User: Which surface does this minibinder cover on its target, the phage head closure protein from the Bacillus subtilis group?

Target: MPITKTGDLNQRISFNHVKTTTVNGIPKKTLVKVATVWSAVLKQNLKDRINNIGEGVSDKITFVVRNKLPVQITNEMTISHKGVNYEIMGIEPDTVHNEWKTIICEVIK

Starting binder: SNMARIVLREKKDKKGNPYGELRIGKLVYRIPLDDMLMLKEMAVRYKDGVILVRASNYERLLRKAKSAKDVDDVLEALGEILAEEAKAAQQ

The two are predicted to dock like this:
């Protein structure tokens, strides 16, 4: 669903760098927060869920943020929202008005 | 229904840089001006630096703000409250 106004971005999300450290000789990925920004959160709608029945339900979520951000977003980063971490699958810029970025994500674990 | 006030004011620091002042009762926060402008865009009842919300949502916000670790927690709680106000205002 398209975002039509700034007020629709009423959720807070955090962008994280993934850092690999070692704990007791075992490699462990940790998340280091680099920015918290406003976002709209677009979940798979009911119509899309029905179309996916029988093939497995995707845990996809879409975040819409303003194009101007305090950090440059890369696919290697993760997103945290309400205690849930997400892997970035794709970043689609708004090539028409250059106002929004759309970030396609999947739940980690 | 009773309404409560959340105050947003633009101020300048010692160096003349603008910032937003967010006031929730006795709690006062400095927030980036950009966040203040975003909050104004989310509010359905905004006039002259004041956001009006229902008293029940204000009480929830105040409880969350008193237990918040930092201003980002307060902004998250406020965003949730403003989203609920917008939802309630829909026809």
């Amino acid at each position: 669903m398209p975002i039509t106004k700034t007020g629709d971005l009423n959720q807070r999300i955090s962008f994280n760098h993934v850092k690999t450290t070692t704990v007791n000789g075992i490699p462990k990925k940790t998340l280091v927060k680099v920015a918290t920004v406003w976002s709209a959160v677009l979940k798979q709608n009911l119509k899309d869920r029905i179309n996916n029945i029988g093939e497995g339900v995707s845990d996809k979520i879409t975040f819409v943020v303003r194009n101007k951000l305090p950090v440059q977003i890369t696919n290697e980063m993760t997103i945290s929202h309400k205690g849930v971490n997400y892997e970035i699958m794709g970043i689609e810029p708004d090539t028409v008005h250059n106002e929004w970025k759309t970030i396609i994500c999947e739940v980690i674990k | 229904s009773n309404m409560a006030r959340i105050v947003l004011r633009e101020k300048k620091d010692k160096k003349g840089n603008p910032y937003g002042e967010l006031r929730i009762g006795k709690l006062v926060y400095r927030i980036p001006l950009d966040d203040m402008l975003m909050l104004k865009e989310m509010a359905v009842r905004y006039k002259d630096g004041v956001i009006l919300v229902r008293a029940s949502n204000y009480e929830r916000l105040l409880r969350k703000a008193k237990s918040a670790k930092d201003v980002d927690d307060v902004l998250e709680a406020l965003g949730e409250i403003l989203a609920e106000e917008a939802k309630a205002a829909q026809q």

Model: It covers a short helix spanning the target's Thr6 to Asp8, the loop at Leu9 and Asn10, and the strand residues Arg12, Trp38 and Arg66. The binder meets them with its first and third helices. All structures and binding effects here are computed, and would take experiments to confirm.

User: With that design as the template, one step puts isoleucine in place of Asp35 and proline in place of Glu80. Asp35 forms a salt bridge with the target's Arg12 and a hydrogen bond to its Trp38, while Glu80 grazes its Asn10 and Lys82. What happens?

Model: The variant comes out far behind in the prediction, with no reliable placement on the target. Isoleucine cannot make aspartate's polar bonds, and proline may disrupt the third helix, so either could be responsible.

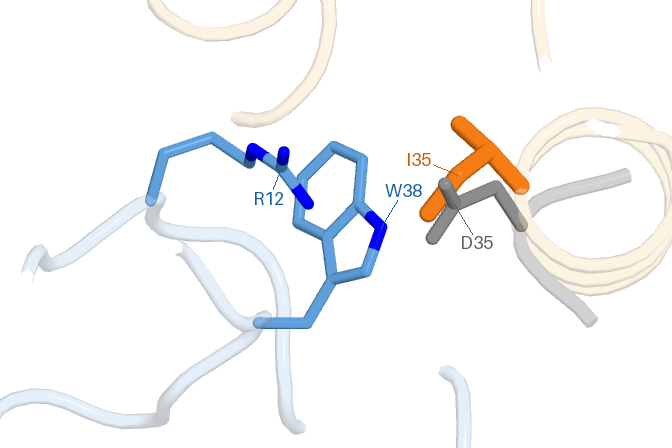
Isoleucine in place of Asp35 near the target's Arg12 and Trp38, with the old side chain gray, the new one orange and target residues blue. Dashes in these pictures mark polar contacts in a single prediction; the text goes by what most predictions agree on, which may be fewer bonds.

User: What about leucine in place of Asp72, which also pairs with the target's Arg12, plus glutamine in place of the lightly touching Glu80?

Model: The predicted effect is strongly negative, and the docking is again uncertain. Both edits remove a negative charge near a basic target residue, which may be the cost.

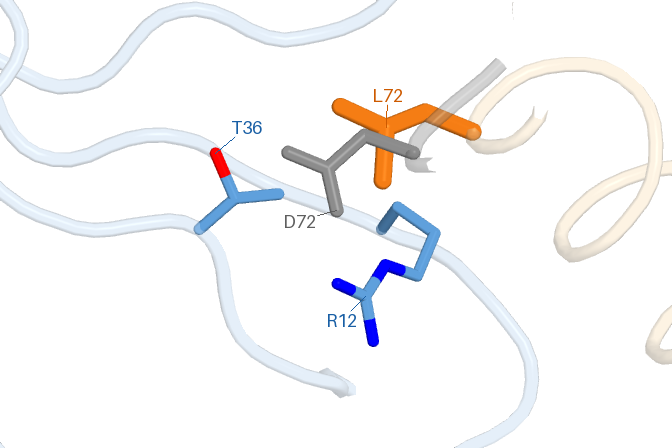
Leucine in place of Asp72, with the target's Arg12 and Thr36.

User: And asparagine in place of Lys15, a binder loop residue with no lasting target contact?

Model: That is predicted to be neutral. Asparagine stays clear of the target too, and the template keeps its lysine.

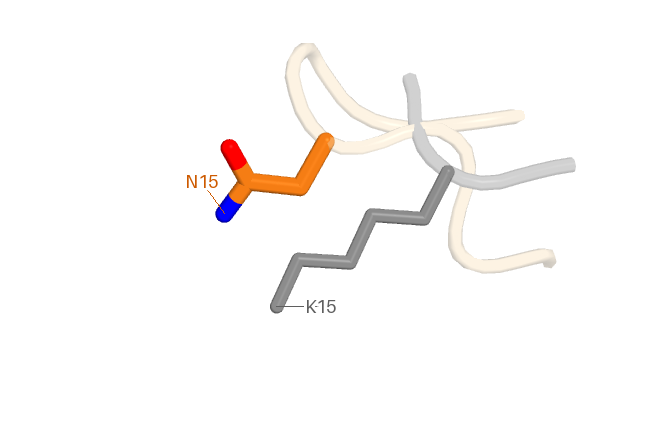
Asparagine in place of Lys15, with no target residue near enough to draw.

User: The binder's Glu76 rests against the target's Arg12. How does tyrosine in place of Glu76 fare?

Model: The modelled interface deteriorates. Tyrosine touches the target's Arg12 and Lys82, and the binder's Met38 reaches the target's Leu9, but the extra contact may not repay losing an acid between basic side chains.

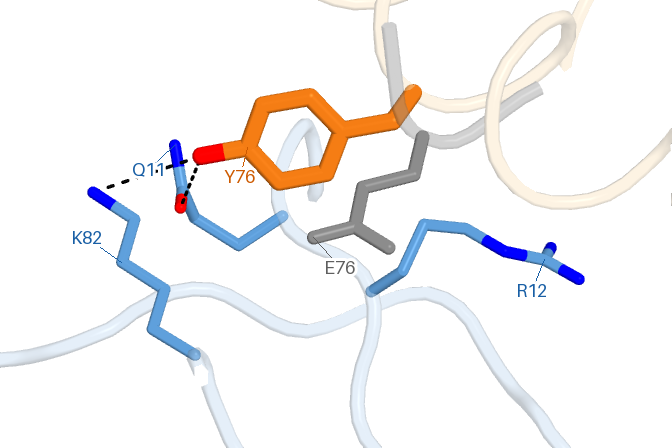
Tyrosine in place of Glu76, with the target's Gln11, Arg12 and Lys82.

User: Suppose there is valine in place of Leu39 and tyrosine in place of Met42. Both old residues lie on the target's Trp38, and Met42 also meets its Gly7 and Asn10.

Model: This pair is predicted to be highly deleterious, leaving no trustworthy model of the complex. Valine may be too short to reach the tryptophan, or tyrosine too bulky for its slot.

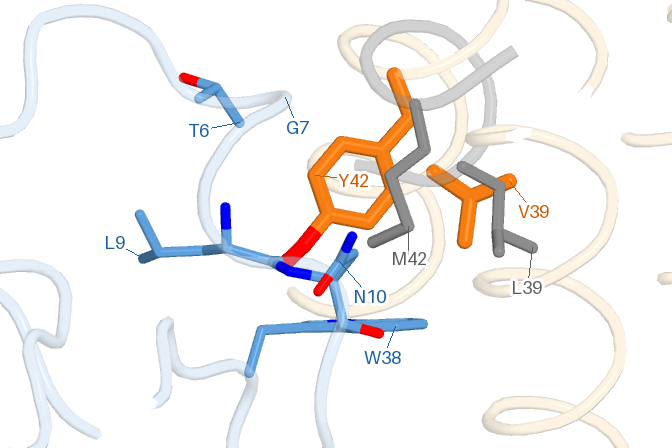
Tyrosine in place of Met42 and valine in place of Leu39, with the target's Gly7, Asn10 and Trp38.

User: What follows from lysine in place of Glu41, which touches the target's Thr6, and valine in place of Ala83, which touches its Asn10?

Model: The design comes out behind in the prediction. Both new residues keep the same partners, so the contacts do not explain the decline.

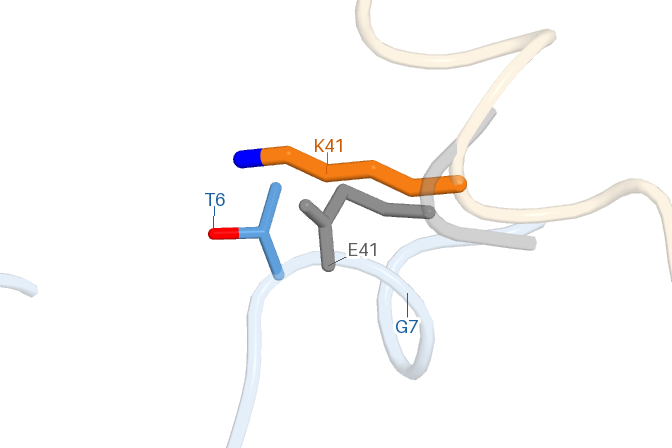
Lysine in place of Glu41, with the target's Thr6 and Gly7.

User: Ala86, in the binder's third helix, has no regular contact with the target. What does lysine in place of Ala86 do?

Model: The modelled interface improves, and this variant becomes the template. Lysine forms a salt bridge with the target's Asp8, probably because its long, positive side chain spans a gap that alanine cannot. In this template the binder's Glu80 also pairs with the target's Lys82.

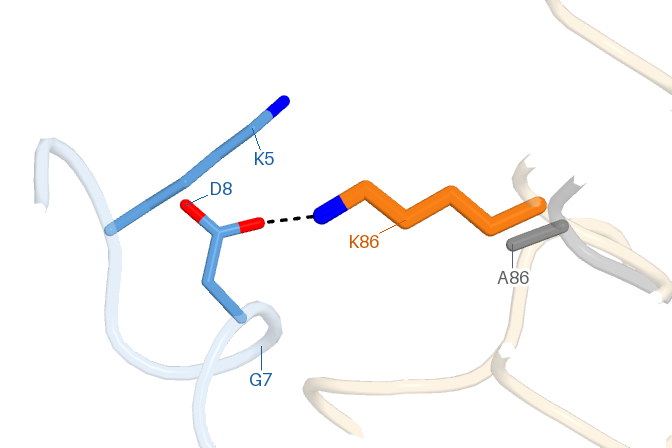
Lysine in place of Ala86, with the target's Lys5, Gly7 and Asp8.

User: Ala55, in the binder's second helix, also lacks a lasting contact. How about lysine in place of Ala55?

Model: The prediction is essentially unchanged, and the edit is not kept. This lysine finds no target partner, which suggests that Lys86 helps through its placement rather than its charge alone.

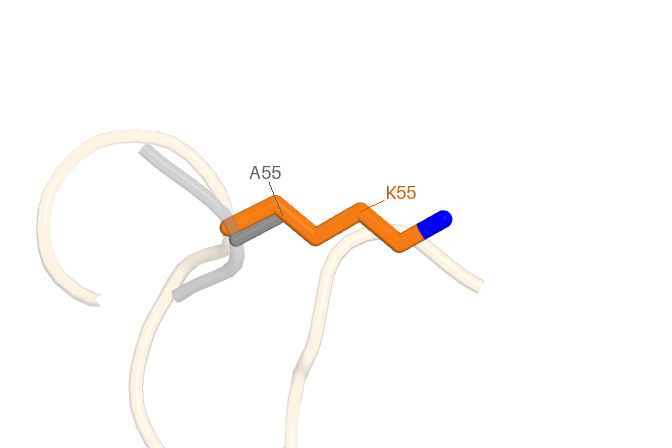
Lysine in place of Ala55, with no target residue within drawing range.

User: What if there is leucine in place of Glu41, the binder residue against the target's Thr6?

Model: The predicted effect is large and negative. Leucine still touches that threonine. Elsewhere, the binder's Asp72 gains a salt bridge with the target's Lys33 and contact with its Thr36, while the binder's Ala83 leaves the target's Asn10. The binder may be shifting, but why glutamate suits this position better is unclear.

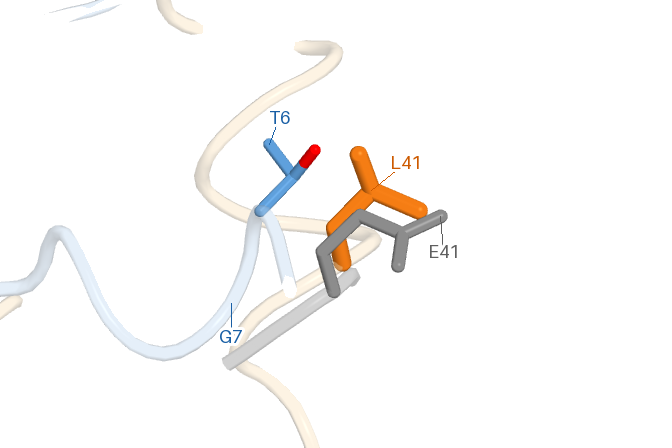
Leucine in place of Glu41, with the target's Thr6 and Gly7.

User: Another step uses serine in place of Leu75, which packs against the target's Arg12 and Trp38, and histidine in place of Glu80, the partner of its Lys82. What is the result?

Model: It falls far behind in the prediction, and no dependable binding arrangement emerges. Serine offers little nonpolar surface and histidine lacks the negative charge, so packing, charge pairing or both may suffer.

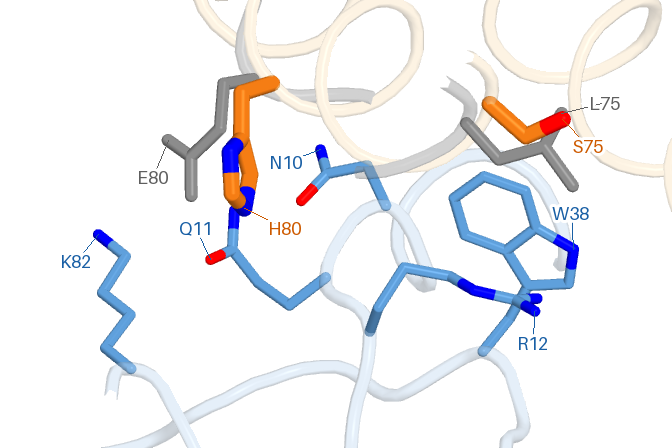
Histidine in place of Glu80 and serine in place of Leu75, overlaid on the template's pose, with the target's Arg12, Trp38 and Lys82.

User: And arginine in place of Met42 alone, where methionine meets the target's Gly7, Asn10 and Trp38?

Model: This is predicted to be severely deleterious, and the binder's position becomes uncertain. A long, charged side chain is probably hard to accommodate in a spot that relies on nonpolar packing.

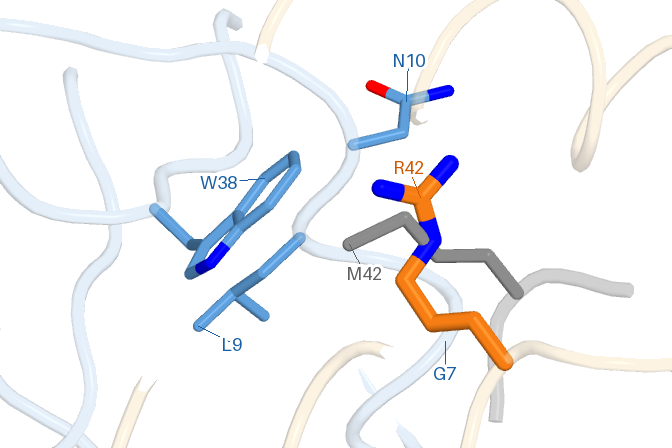
Arginine in place of Met42, with the target's Gly7, Leu9, Asn10 and Trp38.

User: The binder's Asp34 pairs with the target's Arg66, and its Leu75 lies on the target's Arg12 and Trp38. What about tyrosine in place of Asp34 with isoleucine in place of Leu75?

Model: The predicted effect is negative. Tyrosine gives up the salt bridge, packs against the target's Val37, Trp38, Leu69 and Pro70, and hydrogen-bonds to that tryptophan's backbone. Isoleucine keeps only the tryptophan contact. The binder's Asp72 and Glu76 make new polar bonds to the target's Arg12, but its Asp35 and Glu80 lose their salt bridges and its Ala83 loses contact. The new packing apparently cannot offset the disturbed charge network.

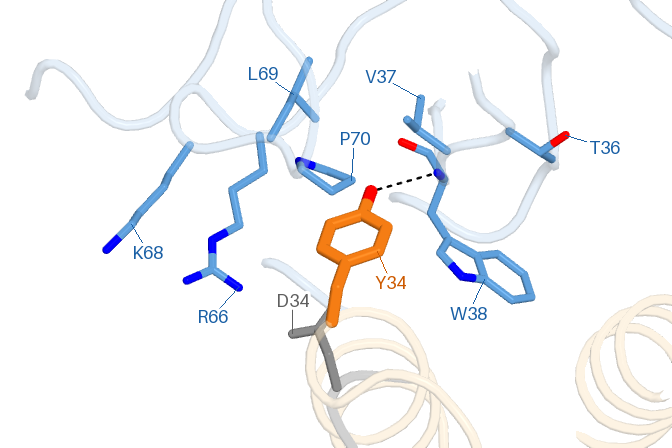
Tyrosine in place of Asp34, with the target's Val37, Trp38, Arg66, Leu69 and Pro70.

User: The binder's Met38 touches the target's Thr6, Trp38 and Arg66. How does leucine in place of Met38 fare alongside aspartate in place of Glu76, which rests on the target's Arg12?

Model: The modelled interface deteriorates sharply. Leucine keeps the threonine and tryptophan but misses the target's Arg66. Aspartate forms a salt bridge with the target's Arg12, yet the binder's Asp34, Asp35 and Glu80 all lose theirs. Even conservative shortening can, it seems, unsettle neighbouring pairs.

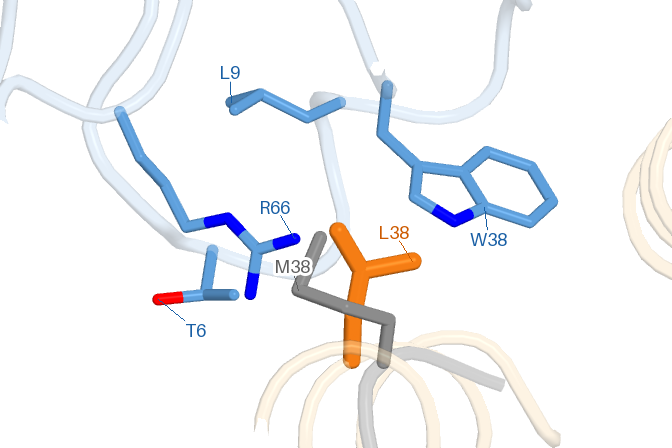
Leucine in place of Met38, with the target's Thr6, Trp38 and Arg66.

User: What about serine in place of Asp72, a partner of the target's Arg12, and leucine in place of Ala83, beside its Asn10?

Model: Together they come out far behind in the prediction. Serine makes a hydrogen bond where there was a salt bridge, leucine keeps the asparagine contact, and the binder's Asp34 separates from the target's Arg66. Weaker charge pairing is a plausible cause, though leucine's bulk may contribute.

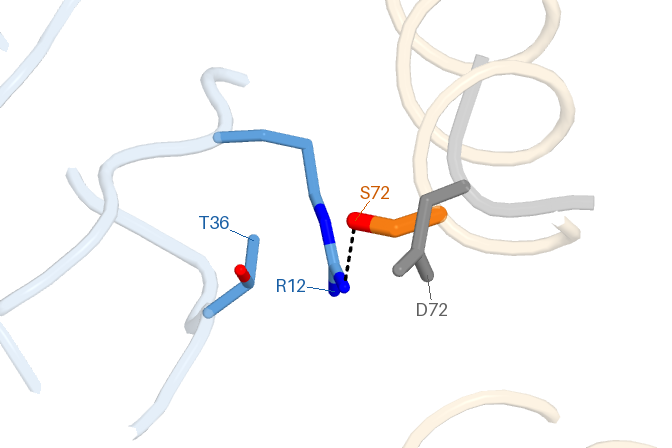
Serine in place of Asp72, with the target's Arg12 and Thr36.

User: The binder's methionines share the target's Trp38 and between them cover its Thr6, Gly7, Asn10 and Arg66. What happens with arginine in place of Met38 and phenylalanine in place of Met42?

Model: The predicted effect is heavily negative. Arginine still meets the target's Trp38 but sits near the like charge of its Arg66, and phenylalanine only brushes its Gly7. The binder's Asp34 and Glu41 lose their partners, although its Glu76 pairs with the target's Lys82. Repulsion and a poorly fitting ring are both likely contributors.

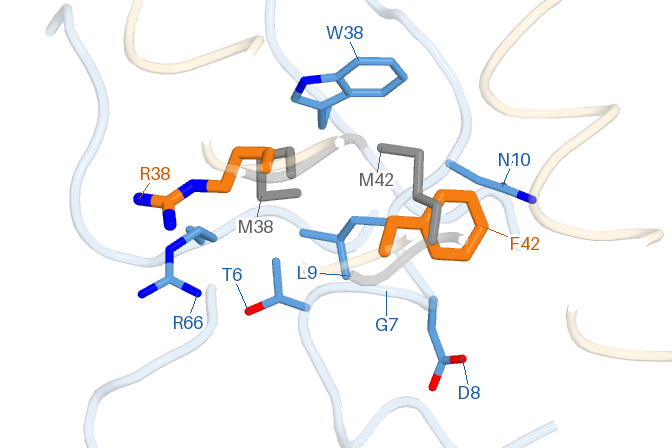
Arginine in place of Met38 and phenylalanine in place of Met42, with the target's Gly7, Trp38 and Arg66.

User: And tyrosine in place of Ala83 alone, against the target's Asn10?

Model: That is predicted to be deleterious. The asparagine contact remains, and the binder's Asp72 picks up the target's Lys33 and Thr36. Every variant with a larger residue here trails its template, so bulk may nudge the helix out of position.

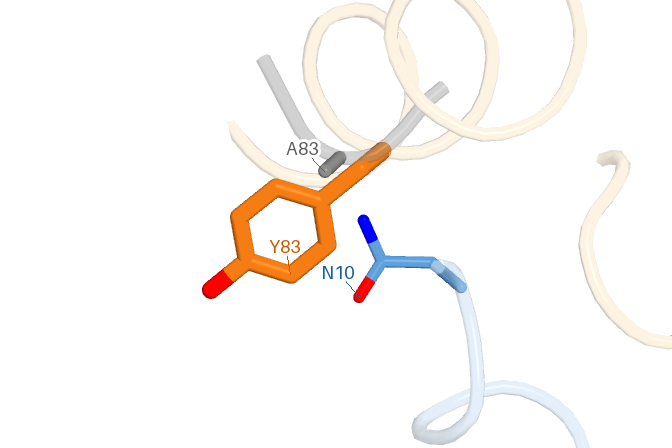
Tyrosine in place of Ala83, with the target's Asn10.

User: What about phenylalanine in place of Leu37, which has no stable target contact, and isoleucine in place of Met42, on the target's Gly7, Asn10 and Trp38?

Model: The pair comes out ahead in the prediction, and both edits enter the template. Isoleucine keeps methionine's contacts and adds the target's Leu9, while phenylalanine grazes its Thr6 and Arg66. The binder's Ala83 leaves the target's Asn10. A compact, nonpolar side chain may fit position 42 better than rings or arginine do, but neither edit can be credited separately.

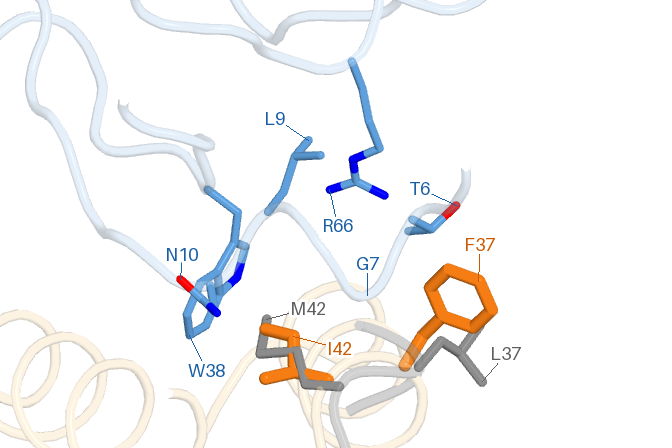
Isoleucine in place of Met42 and phenylalanine in place of Leu37, with the target's Thr6, Leu9, Trp38 and Arg66.

User: How does isoleucine in place of Leu75 fare with serine in place of Glu76? Both old residues touch the target's Arg12, and the leucine also meets its Trp38.

Model: The modelled interface deteriorates. Serine still touches the arginine, but the new isoleucine again reaches only the tryptophan. The binder's Ala83 regains the target's Asn10, while its Ile42 loses the target's Leu9. Reduced packing and charge around the arginine may explain the decline.

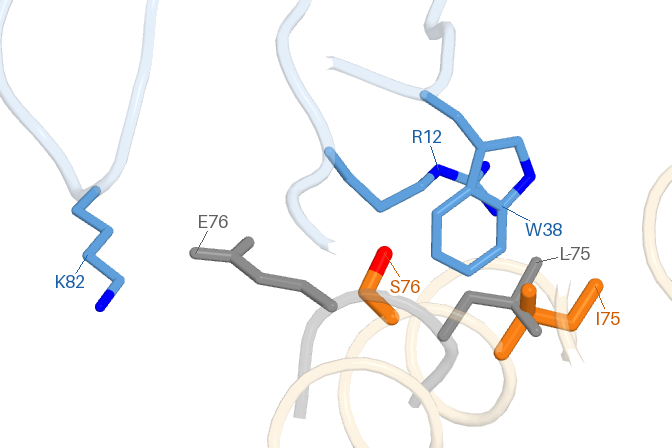
Isoleucine in place of Leu75 and serine in place of Glu76, with the target's Arg12, Trp38 and Lys82.

User: Which design is best overall, and what does this target want?

Model: The template carrying Phe37, Ile42 and Lys86 comes out far ahead of the start in the prediction, with a confidently modelled interface.

Its sequence is: SNMARIVLREKKDKKGNPYGELRIGKLVYRIPLDDMFMLKEIAVRYKDGVILVRASNYERLLRKAKSAKDVDDVLEALGEILAEEKKAAQQ

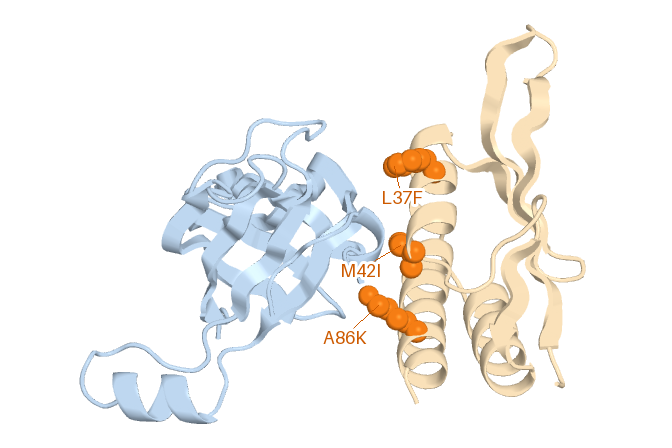
The final complex, with the target pale blue, the binder pale orange and side chains that differ from the start as orange spheres.

The predictions favor a nonpolar center surrounded by matched charges. The binder's Met38, Leu39, Ile42 and Leu75 cover the target's Trp38, with Phe37 at the edge. Acids at binder positions 35, 72 and 76 face the target's Arg12, and those at 34 and 80 pair with its Arg66 and Lys82, respectively. A lysine at binder position 86 reaches the target's Asp8. Many of these preferences are inferred from paired edits, so their individual weights are uncertain.

The predictions also favor keeping the binder's Glu41 and small Ala83. They argue against arginine at binder positions 38 and 42, aromatic rings at 42, and trading the acidic residues for extra packing.